Mutating an antibody Fv against an archaeal DUF5615 protein

The target was a DUF5615 domain-containing protein from a Candidatus Lokiarchaeota archaeon, possibly just one domain of it. The site was a mostly helical surface mixing charged, polar and hydrophobic side chains.

Target sequence: MKFLLDENVPLSIKEIINKLGYETITLKDENKLGIKNGEVAELSIKKNAIIITLDSDFLSIKKELLERCKIIYIKLHPRDPKIIASIVQKYLDNAVNKLNNPGKIILSENEIRFESP

Starting Fv: VH: EVQLQESGPSLVKPSQTLSLTCSVTGDSVSSDLWSWIRKFPGNKLEYMGYINIFGRTLYHPSLKSRISITRDTSKNQYYLQLNSVTTEDTATYYCASFGPSVWGAGTTVTVSS VL: DIVLTQSPATLSVTPGDSVSLSCRASQSVSNLLHWYQQKSHESPRLLIKYATQLESGIPSRFSGSGSGTDFTLSINSVETEDFGMYFCQQANDWPDTFGGGTKLEIK

Structure prediction before any mutation:
Amino acid sequence: MKFLLDENVPLSIKEIINKLGYETITLKDENKLGIKNGEVAELSIKKNAIIITLDSDFLSIKKELLERCKIIYIKLHPRDPKIIASIVQKYLDNAVNKLNNPGKIILSENEIRFESP
Amino acid sequence: EVQLQESGPSLVKPSQTLSLTCSVTGDSVSSDLWSWIRKFPGNKLEYMGYINIFGRTLYHPSLKSRISITRDTSKNQYYLQLNSVTTEDTATYYCASFGPSVWGAGTTVTVSS
Amino acid sequence: DIVLTQSPATLSVTPGDSVSLSCRASQSVSNLLHWYQQKSHESPRLLIKYATQLESGIPSRFSGSGSGTDFTLSINSVETEDFGMYFCQQANDWPDTFGGGTKLEIK
């Protein structure tokens, strides 16, 4: 299983996801920094990757794209990397199991919520 | 401030089990990812494996059949067991936090008859 | 496993010299490369994380650069306490691997 990390996801989170046994790609790795959320969604479909984002605006992209994407939104304010790491370690395996088909998962410090398209 | 200290035998005979303890102070053993790393004679370093905040482990493929990393949250310690050791397991063994950013002092273990 | 090749194996310098140490990966490790110093009879000390980020408490004469396969640790004006071994480590692909080290020694 492969993850596409939005540009605001800390590098420590990339390392932790890799240590959970998952492959990760970043927008920087793809030379695609600064592209819009719809373009990130298209890239995720092309790469067959689950998007990890901290950006709630990602949930407002075109409905046709949302229906084809697998999205993990980490809902956290402030965006403390240590707390993001805890959320990822706690829920990522469960989130992967729920995302066999397109959909979105909202992770917070103590909650995982699945929403189908 | 996080501090790590290894303890255990300095000499182990071939075919025995090497057992090491890492004592953690300044943080909880359940709040971070904790590693065992060893340095062989000749300065070769090997990342042996780790245990994460939920007790999930991942091991170096070459050690997978004989390594075990466990923890005891009540003692704030985590452990290395390496079964069926040979002289090639002679090394300095380090415990380390995530990164690794904090390393223990290291303990030298010789495997010899 | 990703092979990290460090060069040179030994670097002999006079205090005050500026030096660069190389770490080359057999395939891309993105920015997940760390640099450590290990002095005689001490444990390793993290200097640079994620290729370029200076660890807290490390002197600013240390810096890191590179991404992908080619990485450099630079020491501007070497001080006497800097002599010792330097290792790179990749954390992109499990198992994490280390380079063979560069010994920085007094000329």

Every structure and outcome here came from computational prediction, and nothing was measured in an assay. Numbering is sequential along each chain. Antibody residues are marked heavy or light, and unmarked residues belong to the target.

In the starting model, the heavy chain lay against E15, I16, K19 and the stretch from S86 to D93, while the light chain met residues from L11 to K19, plus D29. Each variant was built on and compared with the incumbent, the best design up to that point.

Light Y50F, in CDR-L2, was predicted to weaken binding sharply. The tyrosine had rested against L11 and S12 and hydrogen bonded to E15, and the variant could not be placed confidently on the target. Phenylalanine keeps the ring but lacks the hydroxyl, which suggested that the bond to E15 mattered.

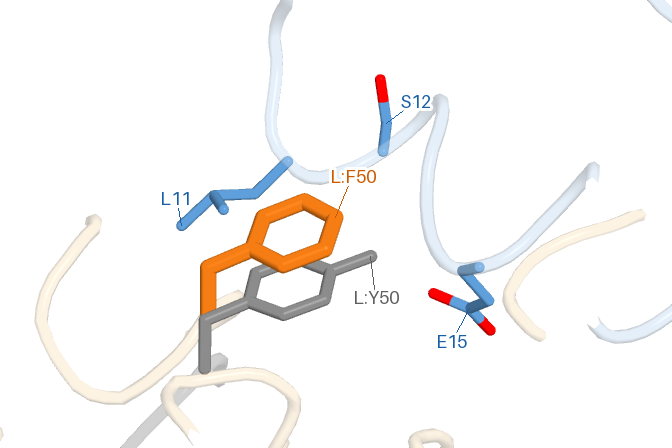
Light Y50F beside L11, S12 and E15, with the old side chain gray, the new one orange and target residues blue. The close-ups each come from a single predicted structure, whose polar contacts are dashed; the text counts only contacts that most of the models share.

With heavy I53T, in CDR-H2, computed binding went up. Isoleucine had leaned on S86 and Q89. Threonine stayed against Q89 and hydrogen bonded to its backbone, while heavy N52 and heavy F54 gained contact with L20, the latter also with D93. A small hydroxyl-bearing side chain apparently suited this polar spot better. This variant became the incumbent.

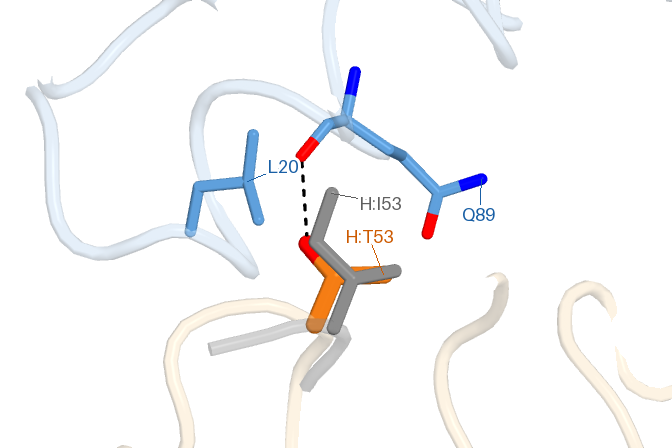
Heavy I53T with L20 and Q89.

Light L32N, in CDR-L1, brought a large drop in computed binding. Leucine had lain against K14 and E15, and the variant gave no reliable pose. Both target residues have nonpolar stems beneath their charged tips, and an amide probably covered those poorly.

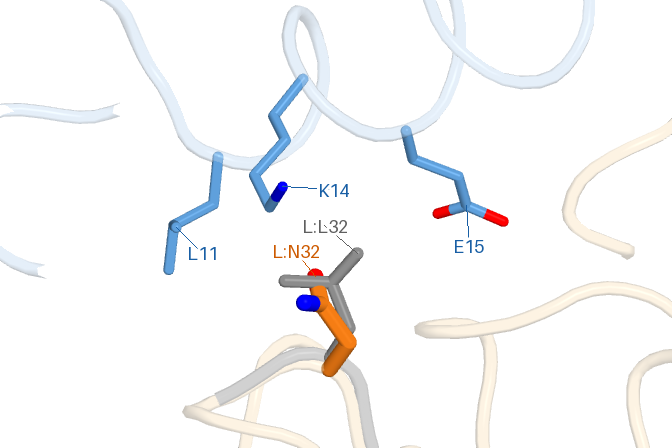
Light L32N near L11, K14 and E15.

Heavy R56K, in CDR-H2, was predicted to weaken binding. Arginine had formed a salt bridge with D93 and a hydrogen bond to the backbone of L20. Lysine held no lasting contact, although heavy L33 picked up Q89. Charge alone was evidently insufficient, perhaps because arginine's broad guanidinium group can serve separate acceptors at once.

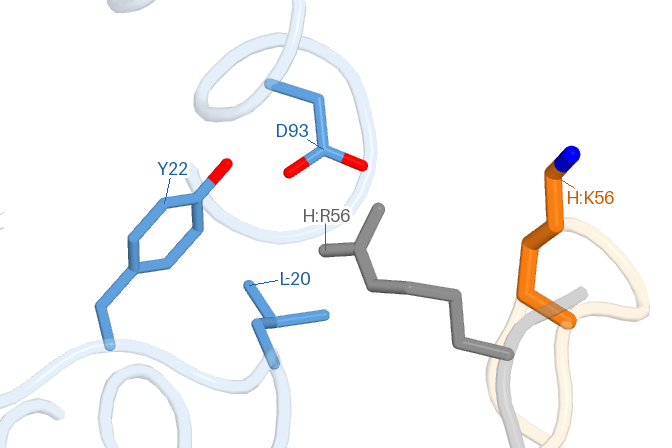
Heavy R56K near L20, Y22 and D93.

Heavy F54Q, heavy F98M and light A91H were tried together, and computed binding fell steeply. Heavy F54 had covered L20, Q89, K90 and D93; heavy F98, in CDR-H3, had covered E15, I16 and K19; and light A91, in CDR-L3, had sat against E15. No dependable pose emerged. Losing the phenyl rings or crowding E15 could have been responsible, but the effects could not be separated.

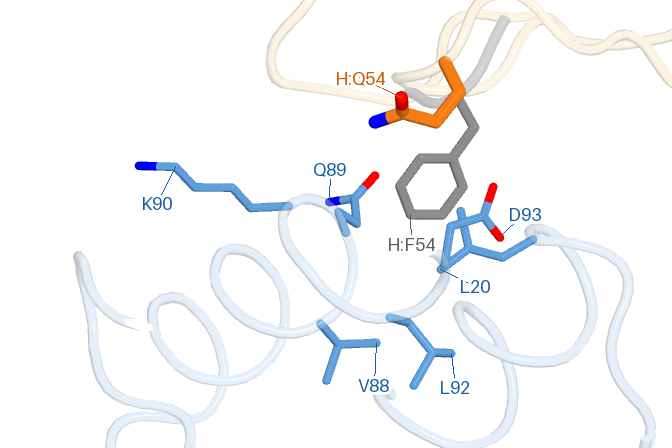
Heavy F54Q among L20, Q89, K90 and D93.

The combination of heavy N52L, light L32V and light Y50H was predicted to strengthen binding. Light V32 retained contact with K14 and E15, consistent with a preference for a nonpolar residue there. Light H50 kept L11 and the hydrogen bond to E15, which a histidine ring can donate. Heavy N52 had bonded to the K19 backbone and touched L20, whereas its replacement only grazed L20 and Q89.

Nearby, heavy T53 traded its bond to the Q89 backbone for bonds to Q89 from its own backbone and side chain, and heavy F54 gained S86. Heavy L33 lost contact with K19, and heavy Y50 lost its bond to that residue's backbone. No single mutation could be credited, and all three passed into the new incumbent.

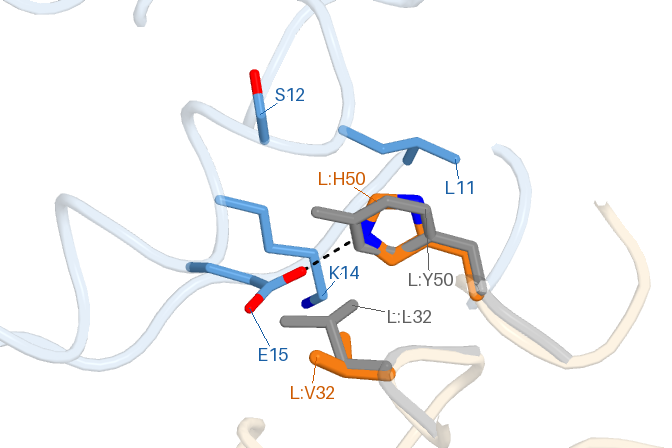
Light Y50H and light L32V with L11, S12, K14 and E15.

Heavy G99F, in CDR-H3, raised computed binding. Glycine had made no persistent contact, but phenylalanine reached S12, I16, P81, K82 and A85, and light H50 gained contact with S12. The ring seemed to fill an unused, largely nonpolar patch between helices. The mutation was carried forward.

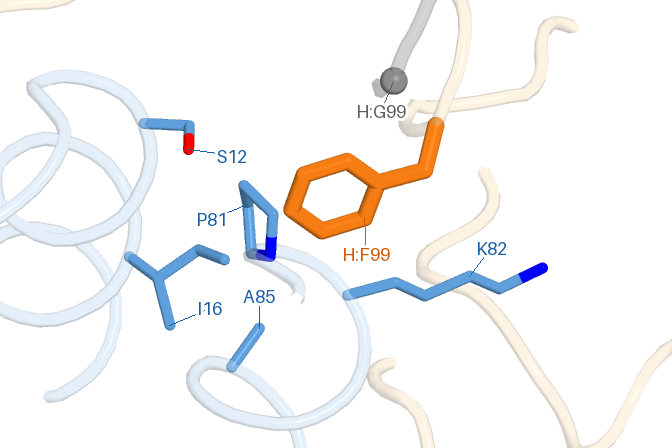
Heavy G99F with S12, I16, P81, K82 and A85.

For light H50K, the prediction was much weaker binding. Histidine had contacted L11 and S12 while bonding to E15, and the lysine variant had no trustworthy pose. Lysine might have paired with E15, but it is flexible and has no flat face. Taken with the phenylalanine result, this suggested that the position needed both a ring and a hydrogen bond donor.

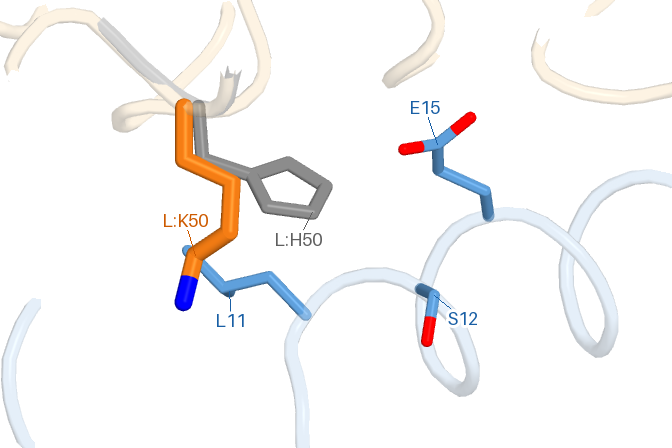
Light H50K near L11, S12 and E15.

Computed binding went down a long way with heavy F54L, in CDR-H2. Leucine still met Q89 and K90 but no longer reached S86. Across the interface, light N31 lost K28, and the backbone of light W94 lost its bond to N18. The ring's wider surface may have helped seat the whole Fv, although the local change looked modest for so large an effect.

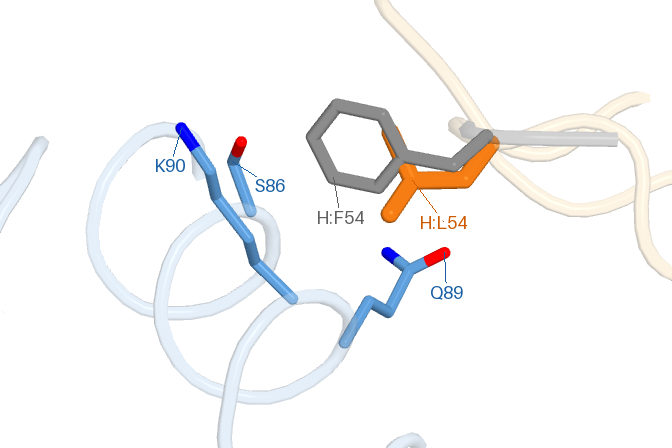
Heavy F54L with S86, Q89 and K90.

Light S30L, in CDR-L1, was predicted to weaken binding greatly. Serine had hydrogen bonded to D29, and the variant's placement was uncertain. Leucine cannot donate that bond and would put a greasy group beside a carboxylate, a likely reason for the loss.

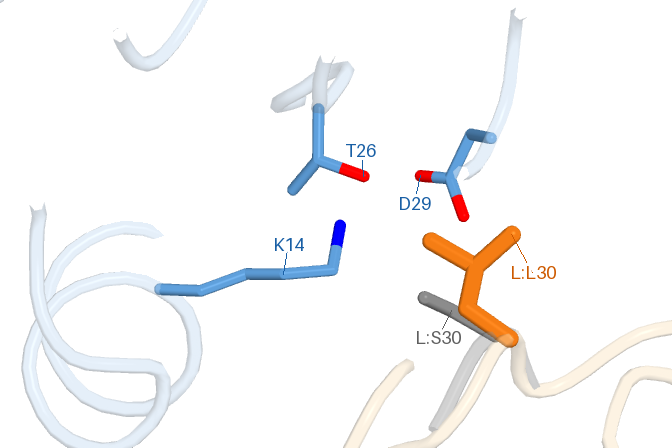
Light S30L near K14, T26 and D29.

A variant carrying heavy F54N, heavy F99Y and light S30H had far lower computed binding. Heavy N54 bonded to D93 but gave up the packing on S86, Q89 and K90. Heavy Y99 kept only S12 from the patch that phenylalanine had filled, while light H30 preserved the bond to D29 and also lay against it. Contacts around K19 and L20 were gained, but heavy D32 lost K82, heavy L58 lost K19 and light N31 lost K28. Lost aromatic packing was a plausible cause, though no mutation was isolated.

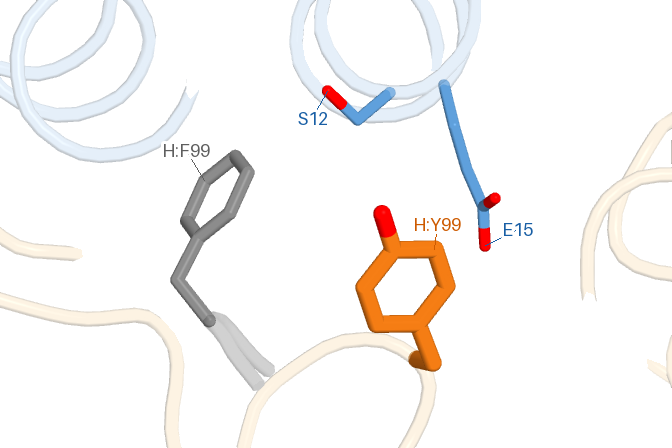
Heavy F99Y near S12 and E15.

Heavy D27S, in CDR-H1, cut computed binding substantially. Aspartate had made a salt bridge with K82, which the neutral serine scarcely reached. Heavy D32 also lost K82, and the light chain's contact with K28 and the light W94 bond to N18 disappeared. Heavy F98 gained S12. The charge pair probably anchored this edge of the interface.

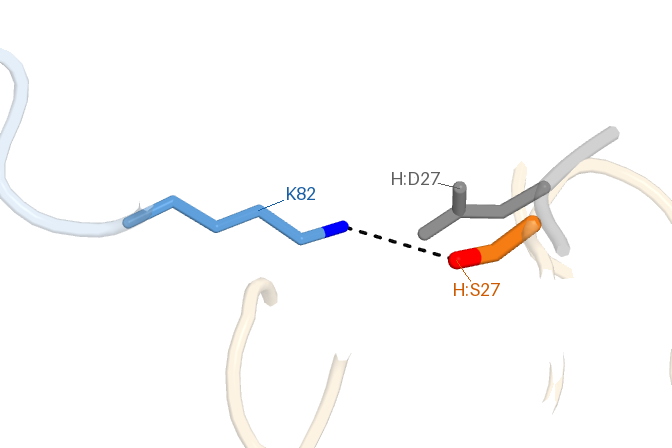
Heavy D27S beside K82.

Heavy Y50R, in CDR-H2, was predicted to bind far more weakly. Tyrosine had lain against K19, and no convincing pose was found with arginine. An aromatic ring is a good partner for lysine, whereas another positive charge would be expected to repel it.

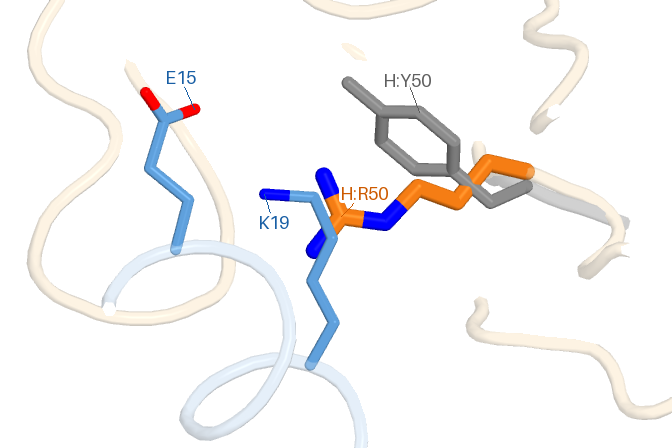
Heavy Y50R near E15 and K19.

With heavy T53K, computed binding dropped markedly. The backbone at this position still bonded to Q89, but the side chain's bond moved from Q89 to S86, and light N31 lost K28. A short polar residue may have fitted better than a long, charged one, though the contacts did not fully explain the size of the drop.

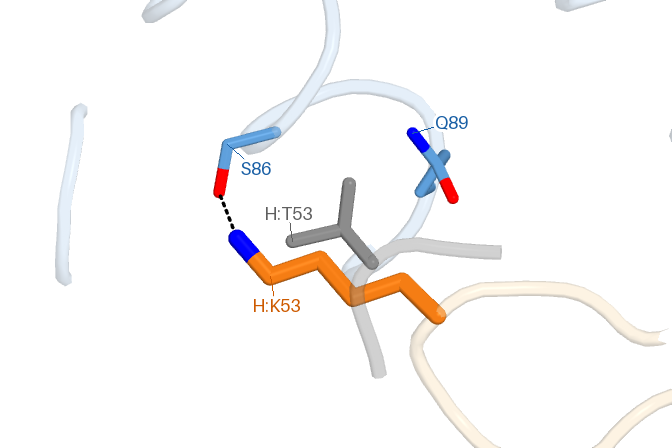
Heavy T53K with S86 and Q89.

Together, heavy F98L, heavy F99D and light D93E were predicted to weaken binding severely. Heavy L98 kept I16 but exchanged E15 for K19, and heavy D99 made no stable contact with the patch the ring had occupied. Light E93, in CDR-L3, only brushed N18, as the aspartate had. Heavy L52 gained L20 and light N31 gained L11, while heavy D32 lost K82, heavy F54 lost S86 and light W94 lost its bond to N18. A carboxylate facing a nonpolar patch was the likeliest problem, but the mutations were not tested singly.

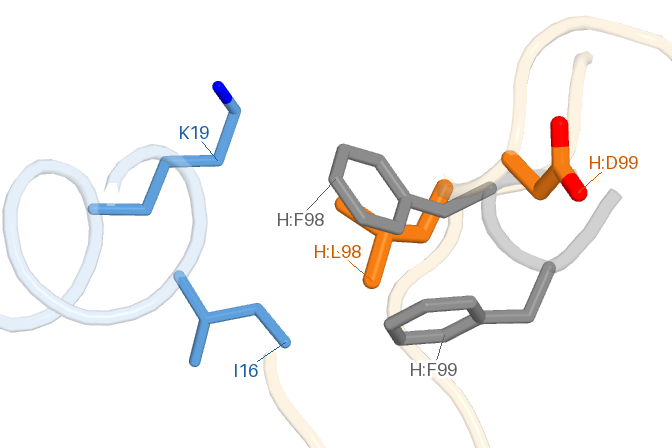
Heavy F98L and heavy F99D near I16 and K19.

The best design overall was the incumbent established by heavy G99F, which also carried heavy N52L, heavy I53T, light L32V and light Y50H. Its interface was modelled with confidence, and its predicted binding was far stronger than that of the start.

Final Fv: VH: EVQLQESGPSLVKPSQTLSLTCSVTGDSVSSDLWSWIRKFPGNKLEYMGYILTFGRTLYHPSLKSRISITRDTSKNQYYLQLNSVTTEDTATYYCASFFPSVWGAGTTVTVSS VL: DIVLTQSPATLSVTPGDSVSLSCRASQSVSNVLHWYQQKSHESPRLLIKHATQLESGIPSRFSGSGSGTDFTLSINSVETEDFGMYFCQQANDWPDTFGGGTKLEIK

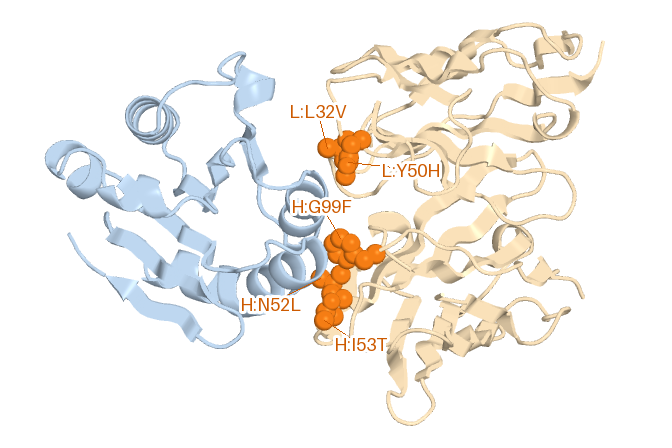
The whole final complex, with the target pale blue, the Fv pale orange and side chains that differ from the start as orange spheres.

For this target, the predictions favored aromatic packing supported by well-placed polar contacts. On the heavy chain, that meant phenylalanine at 99 against I16, P81 and A85, phenylalanine at 54 across S86, Q89 and K90, and tyrosine at 50 against K19. Heavy F98 also covered E15 and I16, but was only ever changed alongside other residues. The favored polar partners were heavy T53 for Q89, heavy D27 for K82 and heavy R56 for D93 and the L20 backbone.

On the light chain, the predictions favored a hydrogen-bonding ring at 50 for E15, leucine or valine at 32 against K14 and E15, and a donor such as serine at 30 for D29. Light H34 bonded to E15 and light D96 paired with K19, though neither was mutated. The changes to avoid were stripping the donors facing E15 or D29, making light 32 polar, shrinking heavy F54, neutralizing heavy D27, placing arginine at heavy 50, and substituting lysine at light 50, heavy 53 or heavy 56.